Substitutions in an antibody Fv against a (2Fe-2S) ferredoxin domain

The target was a (2Fe-2S) ferredoxin domain-containing protein from Zetaproteobacteria, or possibly one domain of it. The binding site spanned two helices and their neighbouring loops.

Target sequence: MNNEAASDKQPSIEVCFGPECSDLGGRELAAELEAQGLKCIEGDCRDQCPNAPLVLVNNRMITDASVQKVLSRVNAE

Starting antibody Fv: VH: QVQLVQSGAEVKKPGSSVKVSCKASGGSFSKYARSWVRQAPGQGLEYLGYIYLKLNLENYNEKFKGRVTITADKSTSTAYMELSSLRSEDTAVYYCARLTMIIVPDIDNEDVWGQGTMVTVSS VL: DVVMTQSPLSLPVTLGQPASISCRSSQSLVLSDGNTYLNWFQQRPGQSPRRLIYKVSNRDSGVPDRFSGSGSGTDFTLKISRVEAEDVGVYYCMQDRVALLTFGQGTKLEIK

Numbering runs sequentially along each chain. Binder residues are marked VH or VL, and unmarked residues belong to the target. All structures and changes in binding were computed, and none was confirmed by measurement.

One target helix presented E32, A35 and Q36, followed by a loop bearing L38, and the other presented residues from V67 to N75. In the starting design, which was the first lead, VL lay against the former helix, CDR-H2 reached V74, N75, K9 and Q10, and CDR-H3 bridged the helices. Each variant was built from the current lead and compared with it.

1. For binding to the target, VH Y52Q/VL D33T was predicted to be very harmful. VH Y52 had hydrogen-bonded to N75, while VL D33 had only grazed Q68. The shorter glutamine may have failed to reach N75, but the variant could not be placed reliably, and neither substitution could be blamed separately. The starting design remained the lead.

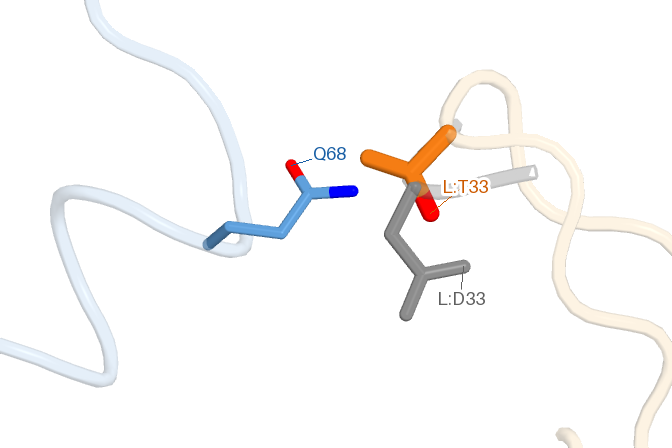
VL D33T near target Q68, overlaid on the earlier pose, with the old side chain gray, the new one orange and the target blue. Each close-up shows one of several predicted models, with close polar atoms joined by dashes; only those that persist from model to model count as bonds in the text.

2. For VH L57E/VL R97K, the predicted outcome was a loss of affinity. VH L57 had rested against Q10, and VL R97 had formed a salt bridge with E32 and a backbone hydrogen bond to Q36. Glutamate brought charge to a packing position, while lysine kept the positive charge with less reach. Without a dependable pose the cause stayed open, and both were dropped.

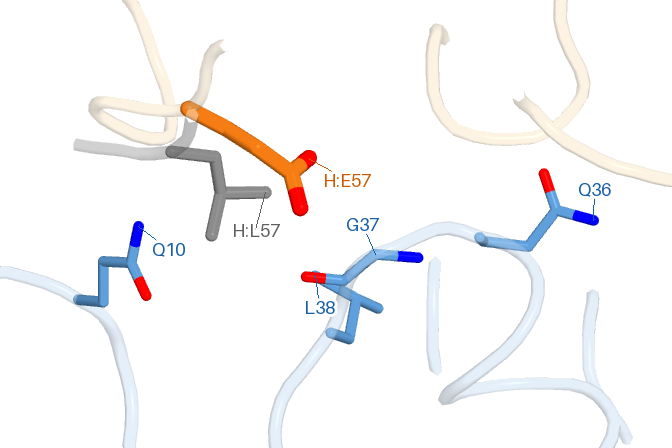
VH L57E with target Q10, Q36, G37 and L38.

3. In terms of modelled binding, VH K54Q was neither a gain nor a loss. Glutamine kept the lysine's hydrogen bond to the N75 backbone but lost its packing against that residue, which VH L55 picked up. A neutral hydrogen-bond donor therefore seemed adequate here. The current lead kept its lysine.

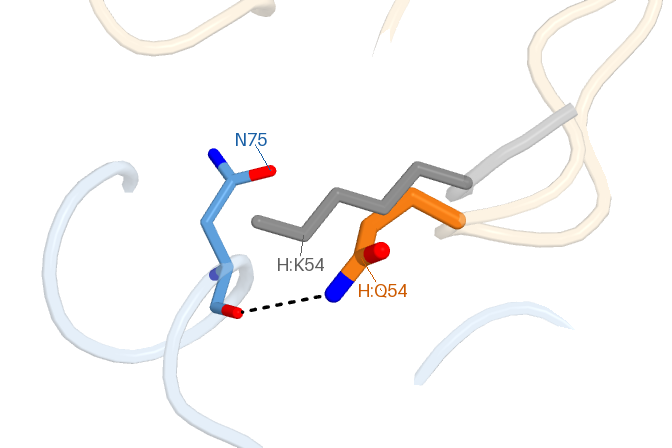
VH K54Q beside target N75.

4. The binder carrying VH I103L outperformed the current lead in predicted binding. Like isoleucine, leucine packed against L38 and hydrogen-bonded to N75 through its backbone, but it also reached Q36. The two side chains are isomers, with leucine branching farther from the backbone, so the benefit probably came from shape. This variant became the lead.

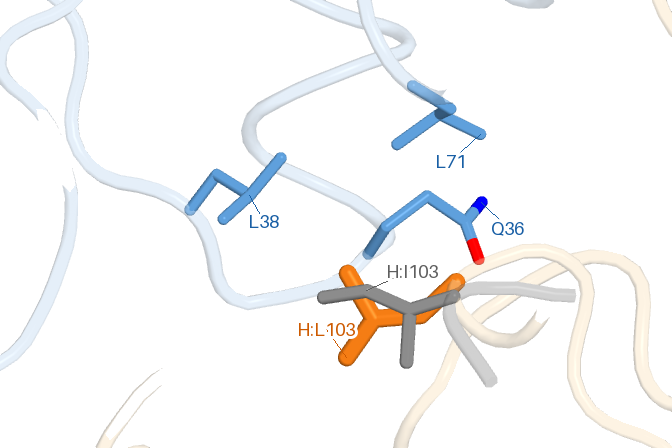
VH I103L among target Q36, L38 and L71.

5. Next came VH Y50W/VH N59D/VL Y37L/VL A99V, which hurt predicted binding. VH Y50 had hydrogen-bonded to the Q36 backbone, whereas tryptophan, lacking the hydroxyl, merely brushed Q36. VL Y37L traded a marginal contact with Q68 for one with Q36, VH position 59 stayed unengaged, and VL V99 kept alanine's contacts with A35 and Q36. The pose shifted, bringing VH I102 against L71 and giving VL D96 a backbone hydrogen bond to Q36. The lost tyrosine bond was a plausible but unisolated cause, and the set was discarded.

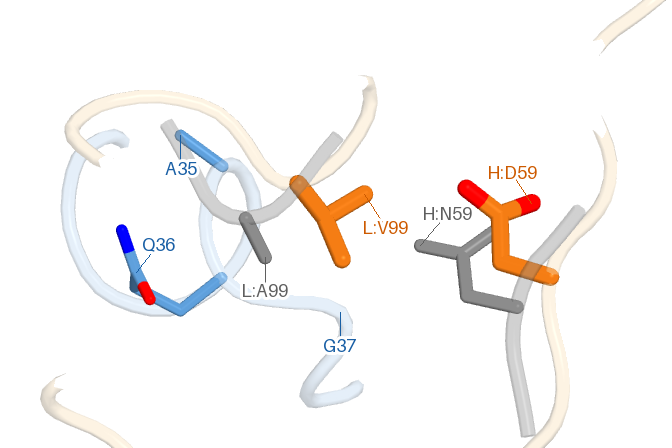
VL A99V and VH N59D with target A35, Q36 and G37.

6. VH L103N was computed to be severely harmful to binding. Leucine had packed against Q36 and L38, and with asparagine no credible pose emerged. Because the two are broadly similar in size but differ sharply in polarity, this single substitution suggested a need for a hydrophobic side chain. Leucine was retained.

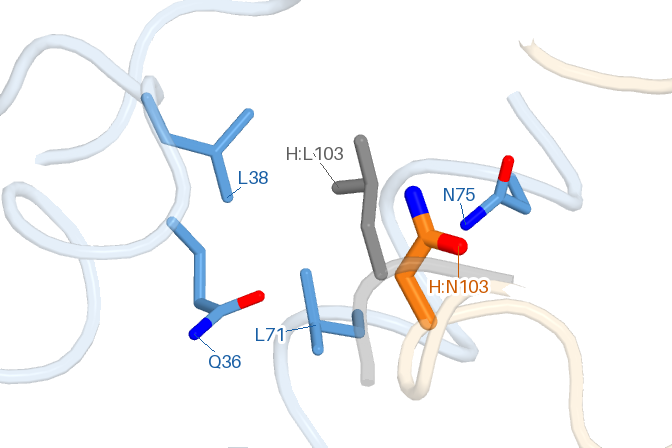
VH L103N with target Q36, L38, L71 and N75.

7. The prediction for VH P105E/VL D96T was essentially unchanged affinity. VH P105 had packed against N75, whereas glutamate only skimmed S72 and N75. VL position 96 made no lasting contact with either side chain. The proline's packing appeared dispensable, but the lead stayed as it was.

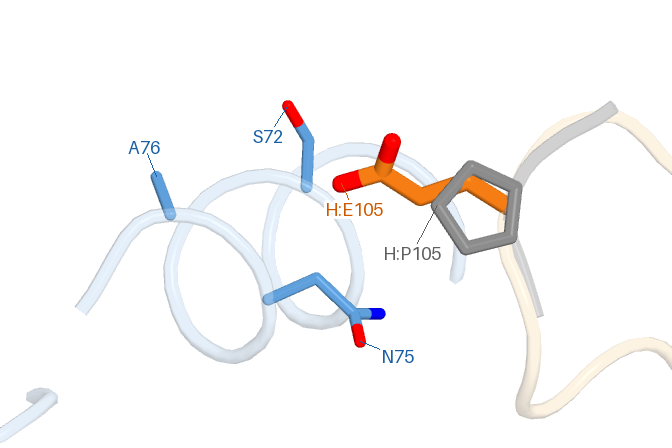
VH P105E near target S72, N75 and A76.

8. In modelled binding, VH L55Y/VH L103V/VL S32I/VL A99L was a large step backward. VH L55 had contacted V74, VH L103 had packed against Q36 and L38, VL S32 had hydrogen-bonded to E32, and VL A99 had lain against A35 and Q36. No trustworthy pose was found. Crowding, the shorter valine or loss of the serine hydroxyl could each have contributed, and none of the substitutions was kept.

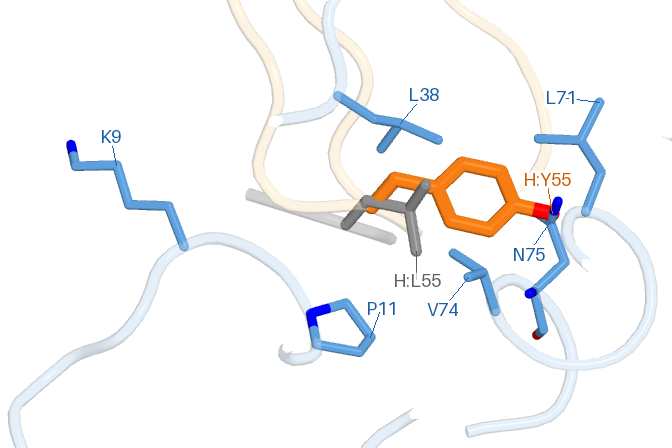
VH L55Y overlaid on the earlier pose, with target K9, P11, V74 and N75 among its neighbours.

9. The variant with VL A99S roughly matched the current lead in predicted binding. Serine preserved the backbone-to-backbone hydrogen bond with A35 and the packing against Q36, and added a bond to the Q36 backbone. VH Y52 also gained packing against N75. The new bond may only have repaid the cost of stripping water from the hydroxyl. Alanine stayed.

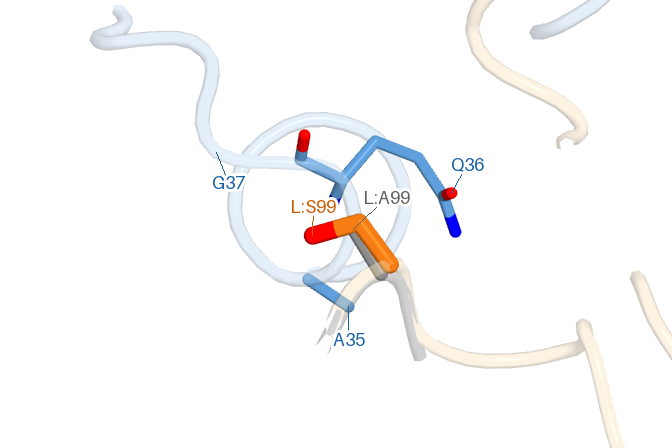
VL A99S beside target A35, Q36 and G37.

10. Then came VL V30L, which did not appreciably change predicted binding. Neither valine nor leucine held a stable contact with the target, so the extra carbon presumably had nothing to act on, despite lying in CDR-L1. It was not carried forward.

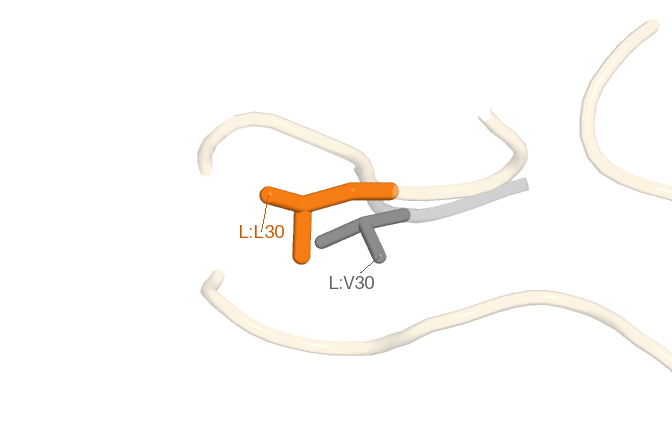
VL V30L, with no target residue close enough to be drawn.

11. For binding to the target, VH R34W/VH P105E/VL D96T/VL R97Y was predicted to be beneficial. VL Y97 kept the backbone hydrogen bond to Q36 but gave up arginine's salt bridge with E32, and VH P105E exchanged packing against N75 for a glancing contact with Q68. VH position 34 and VL position 96 had no steady contact before or after. These contacts did not explain the gain. Since VH P105E/VL D96T had been neutral in variant 7, the other substitutions probably contributed, alone or in combination with that pair. All four entered the lead.

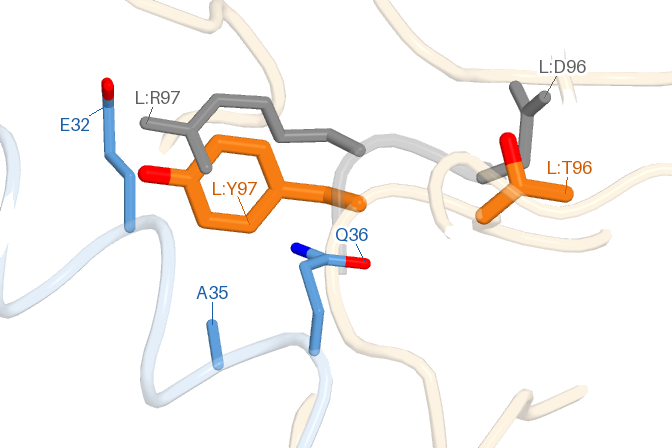
VL R97Y and VL D96T with target E32, A35 and Q36.

12. For VH L55D/VL S32R, the computed outcome was a large loss of affinity. Aspartate put a charge where leucine had met the nonpolar V74, and bulky arginine replaced a serine hydrogen-bonded to E32. Although arginine can pair with glutamate, it may have lacked room. The pose was too uncertain to tell, and the pair was rejected.

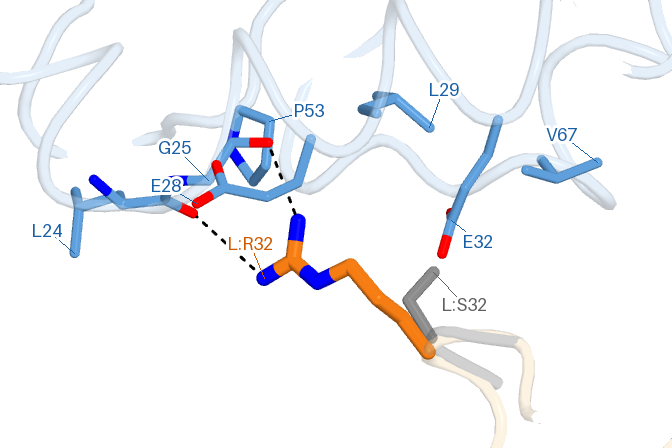
VL S32R with nearby target residues including E28, L29, E32 and V67.

13. In terms of predicted binding, VH K31S/VL V98S was an improvement over the current lead. VL V98 had only grazed A35, whereas serine hydrogen-bonded to its backbone. VH position 31 had no persistent contact in either form. The new bond was the likelier explanation, since helix ends often expose carbonyls to a small donor, but the substitutions were not tested separately. Both were carried forward.

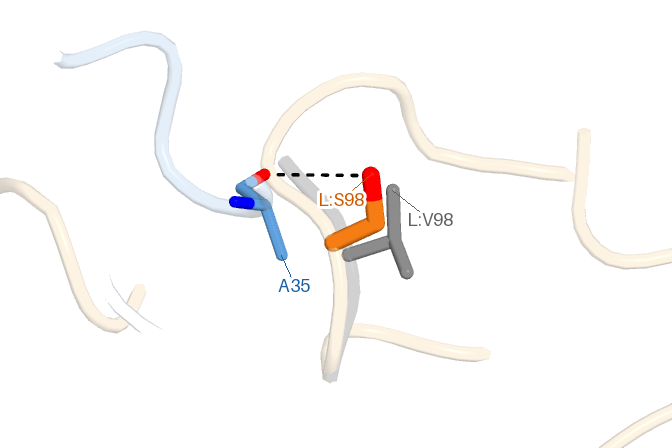
VL V98S beside target A35.

14. The binder carrying VH K54S/VL A99W fell far short of the current lead in modelled binding. VH S54 lost lysine's hydrogen bond and packing at N75. VL W99 retained alanine's contacts and added packing against G37, but neighbouring VL S98 lost its bond to A35. Serine may have been too short, tryptophan too large, or both. Neither was adopted.

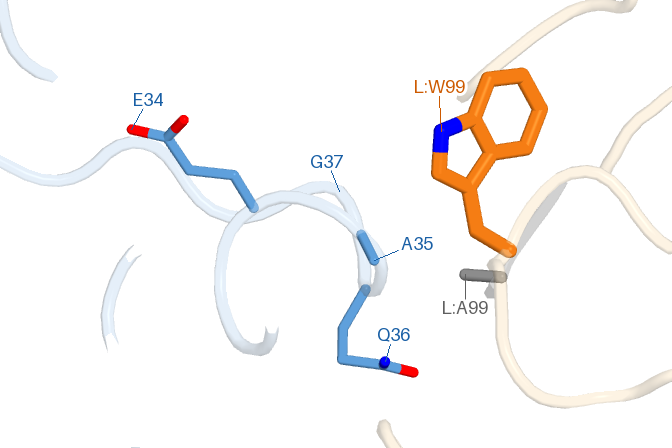
VL A99W with target E34, A35, Q36 and G37.

15. VH K54E followed, and it badly hurt predicted binding. Glutamate lost the hydrogen bond to the N75 backbone and scarcely met that residue. Elsewhere, VH L103 came off L38, and VH E105 lost a bond it made to the S72 backbone in the current lead. Lysine and glutamine can donate a hydrogen bond to a carbonyl, whereas charged glutamate cannot, which may explain the contrast with variant 3. Lysine remained.

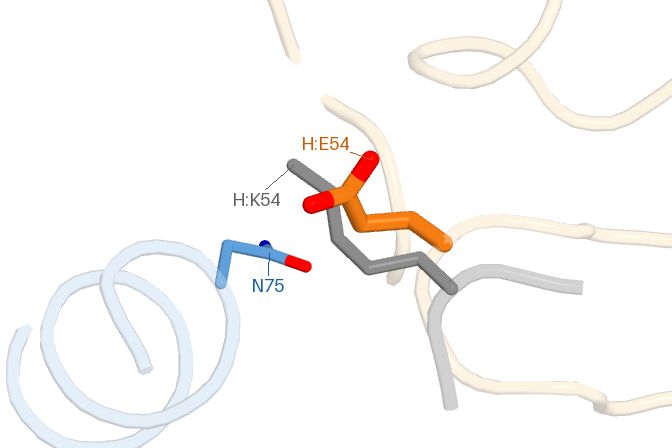
VH K54E beside target N75.

16. VL L31Y was predicted to be strongly detrimental to binding. Tyrosine retained leucine's packing against E32 and V67 and added hydrogen bonds to Q36 and the E32 backbone, so the contacts did not account for the loss. Fitting a rigid ring between the helices may have cost more than those bonds returned. The lead kept leucine.

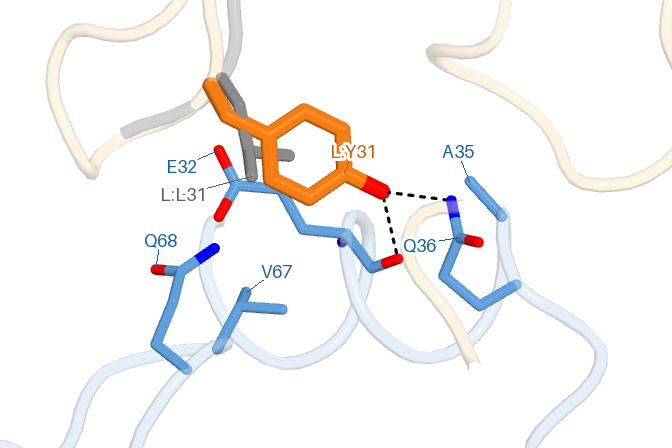
VL L31Y among target E32, A35, Q36, V67 and Q68.

17. The predicted result of VH Y52N was a steep drop in affinity. Tyrosine had hydrogen-bonded to N75, while asparagine made no sustained contact, and VH E105 lost its bond to the S72 backbone. Polarity without tyrosine's reach and ring seemed insufficient, consistent with the glutamine in variant 1. The lead was unchanged.

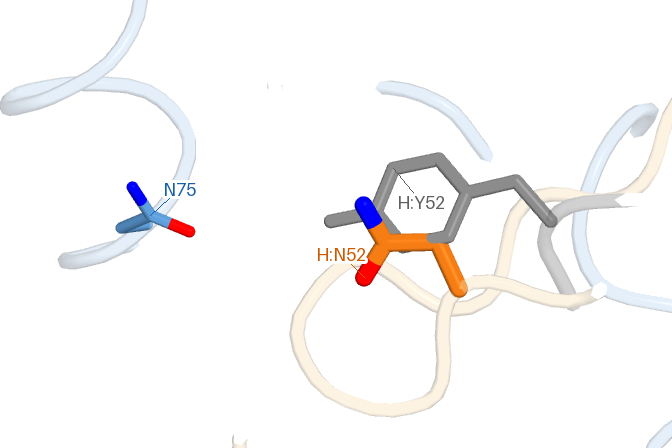
VH Y52N near target N75.

18. In computed binding, VH S31K/VH T100P/VH E105P/VL Y97R was a step backward. In the current lead, VH E105 packed against L71 and hydrogen-bonded to N75 and the S72 backbone, whereas proline only packed against N75. VL R97 kept the backbone bond to Q36 without recovering its salt bridge, and VH positions 31 and 100 remained unengaged. New contacts from VH I102 to L71, VL D33 to V67 and VL Y37 to Q68 did not compensate. Losing the glutamate or constraining CDR-H3 with prolines may have mattered, but no cause was isolated. The set was dropped.

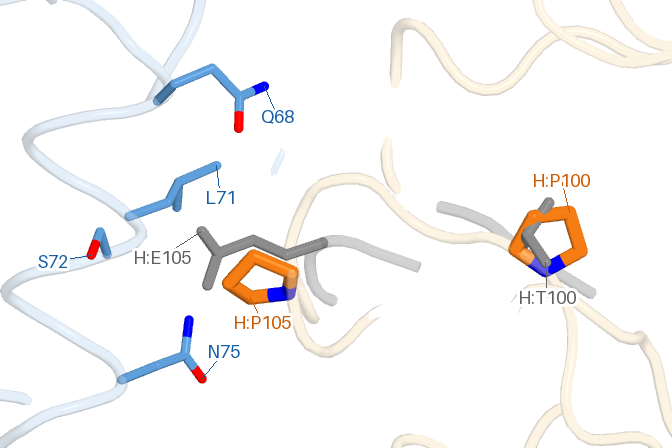
VH E105P and VH T100P with target Q68, L71, S72 and N75.

The best design overall was variant 13, which had a confidently modelled interface and was predicted to bind far better than the start. It carried VH K31S/R34W/I103L/P105E and VL D96T/R97Y/V98S.

Final sequence: VH: QVQLVQSGAEVKKPGSSVKVSCKASGGSFSSYAWSWVRQAPGQGLEYLGYIYLKLNLENYNEKFKGRVTITADKSTSTAYMELSSLRSEDTAVYYCARLTMILVEDIDNEDVWGQGTMVTVSS VL: DVVMTQSPLSLPVTLGQPASISCRSSQSLVLSDGNTYLNWFQQRPGQSPRRLIYKVSNRDSGVPDRFSGSGSGTDFTLKISRVEAEDVGVYYCMQTYSALLTFGQGTKLEIK

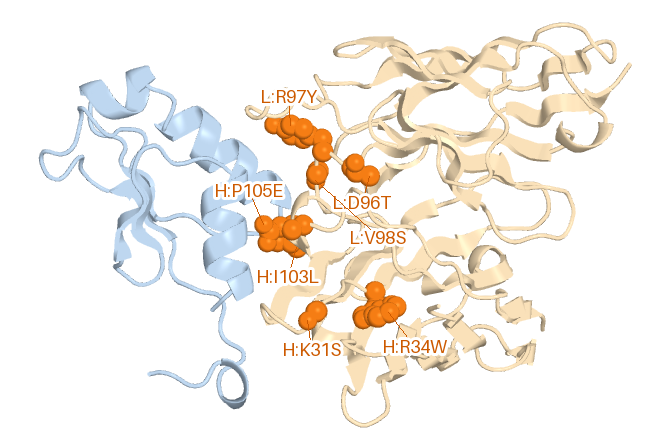
The whole final complex, with the target pale blue, the binder pale orange and the side chains that differ from the start as orange spheres.

Around target N75, the predictions favored long hydrogen-bond donors: tyrosine at VH 52 and lysine at VH 54, where glutamine also served. Between the helices they favored a hydrophobic residue at VH 103, with leucine preferred over isoleucine against Q36 and L38. VH L55 on V74, VH I102 on Q36 and VH E105 along L71, S72 and N75 completed this side, though none was varied alone.

Along the E32 to Q36 helix, they favored leucine at VL 31 and a small residue, alanine or serine, at VL 99. Hydrogen-bonding serines at VL 32 and VL 98 appeared suitable, as did VL D33 against Q68, on evidence from combined substitutions only. VL 97 bonded to Q36 through its backbone, and the best design did without its salt bridge to E32.

The clearest things to avoid were asparagine at VH 103 or VH 52, glutamate at VH 54 and tyrosine at VL 31. Bulk at VL 32 or VL 99, serine at VH 54 and replacement of VH L55 were also suspect. Overall, predicted binding seemed to depend more on the reach, shape and polarity of each side chain than on simply adding contacts.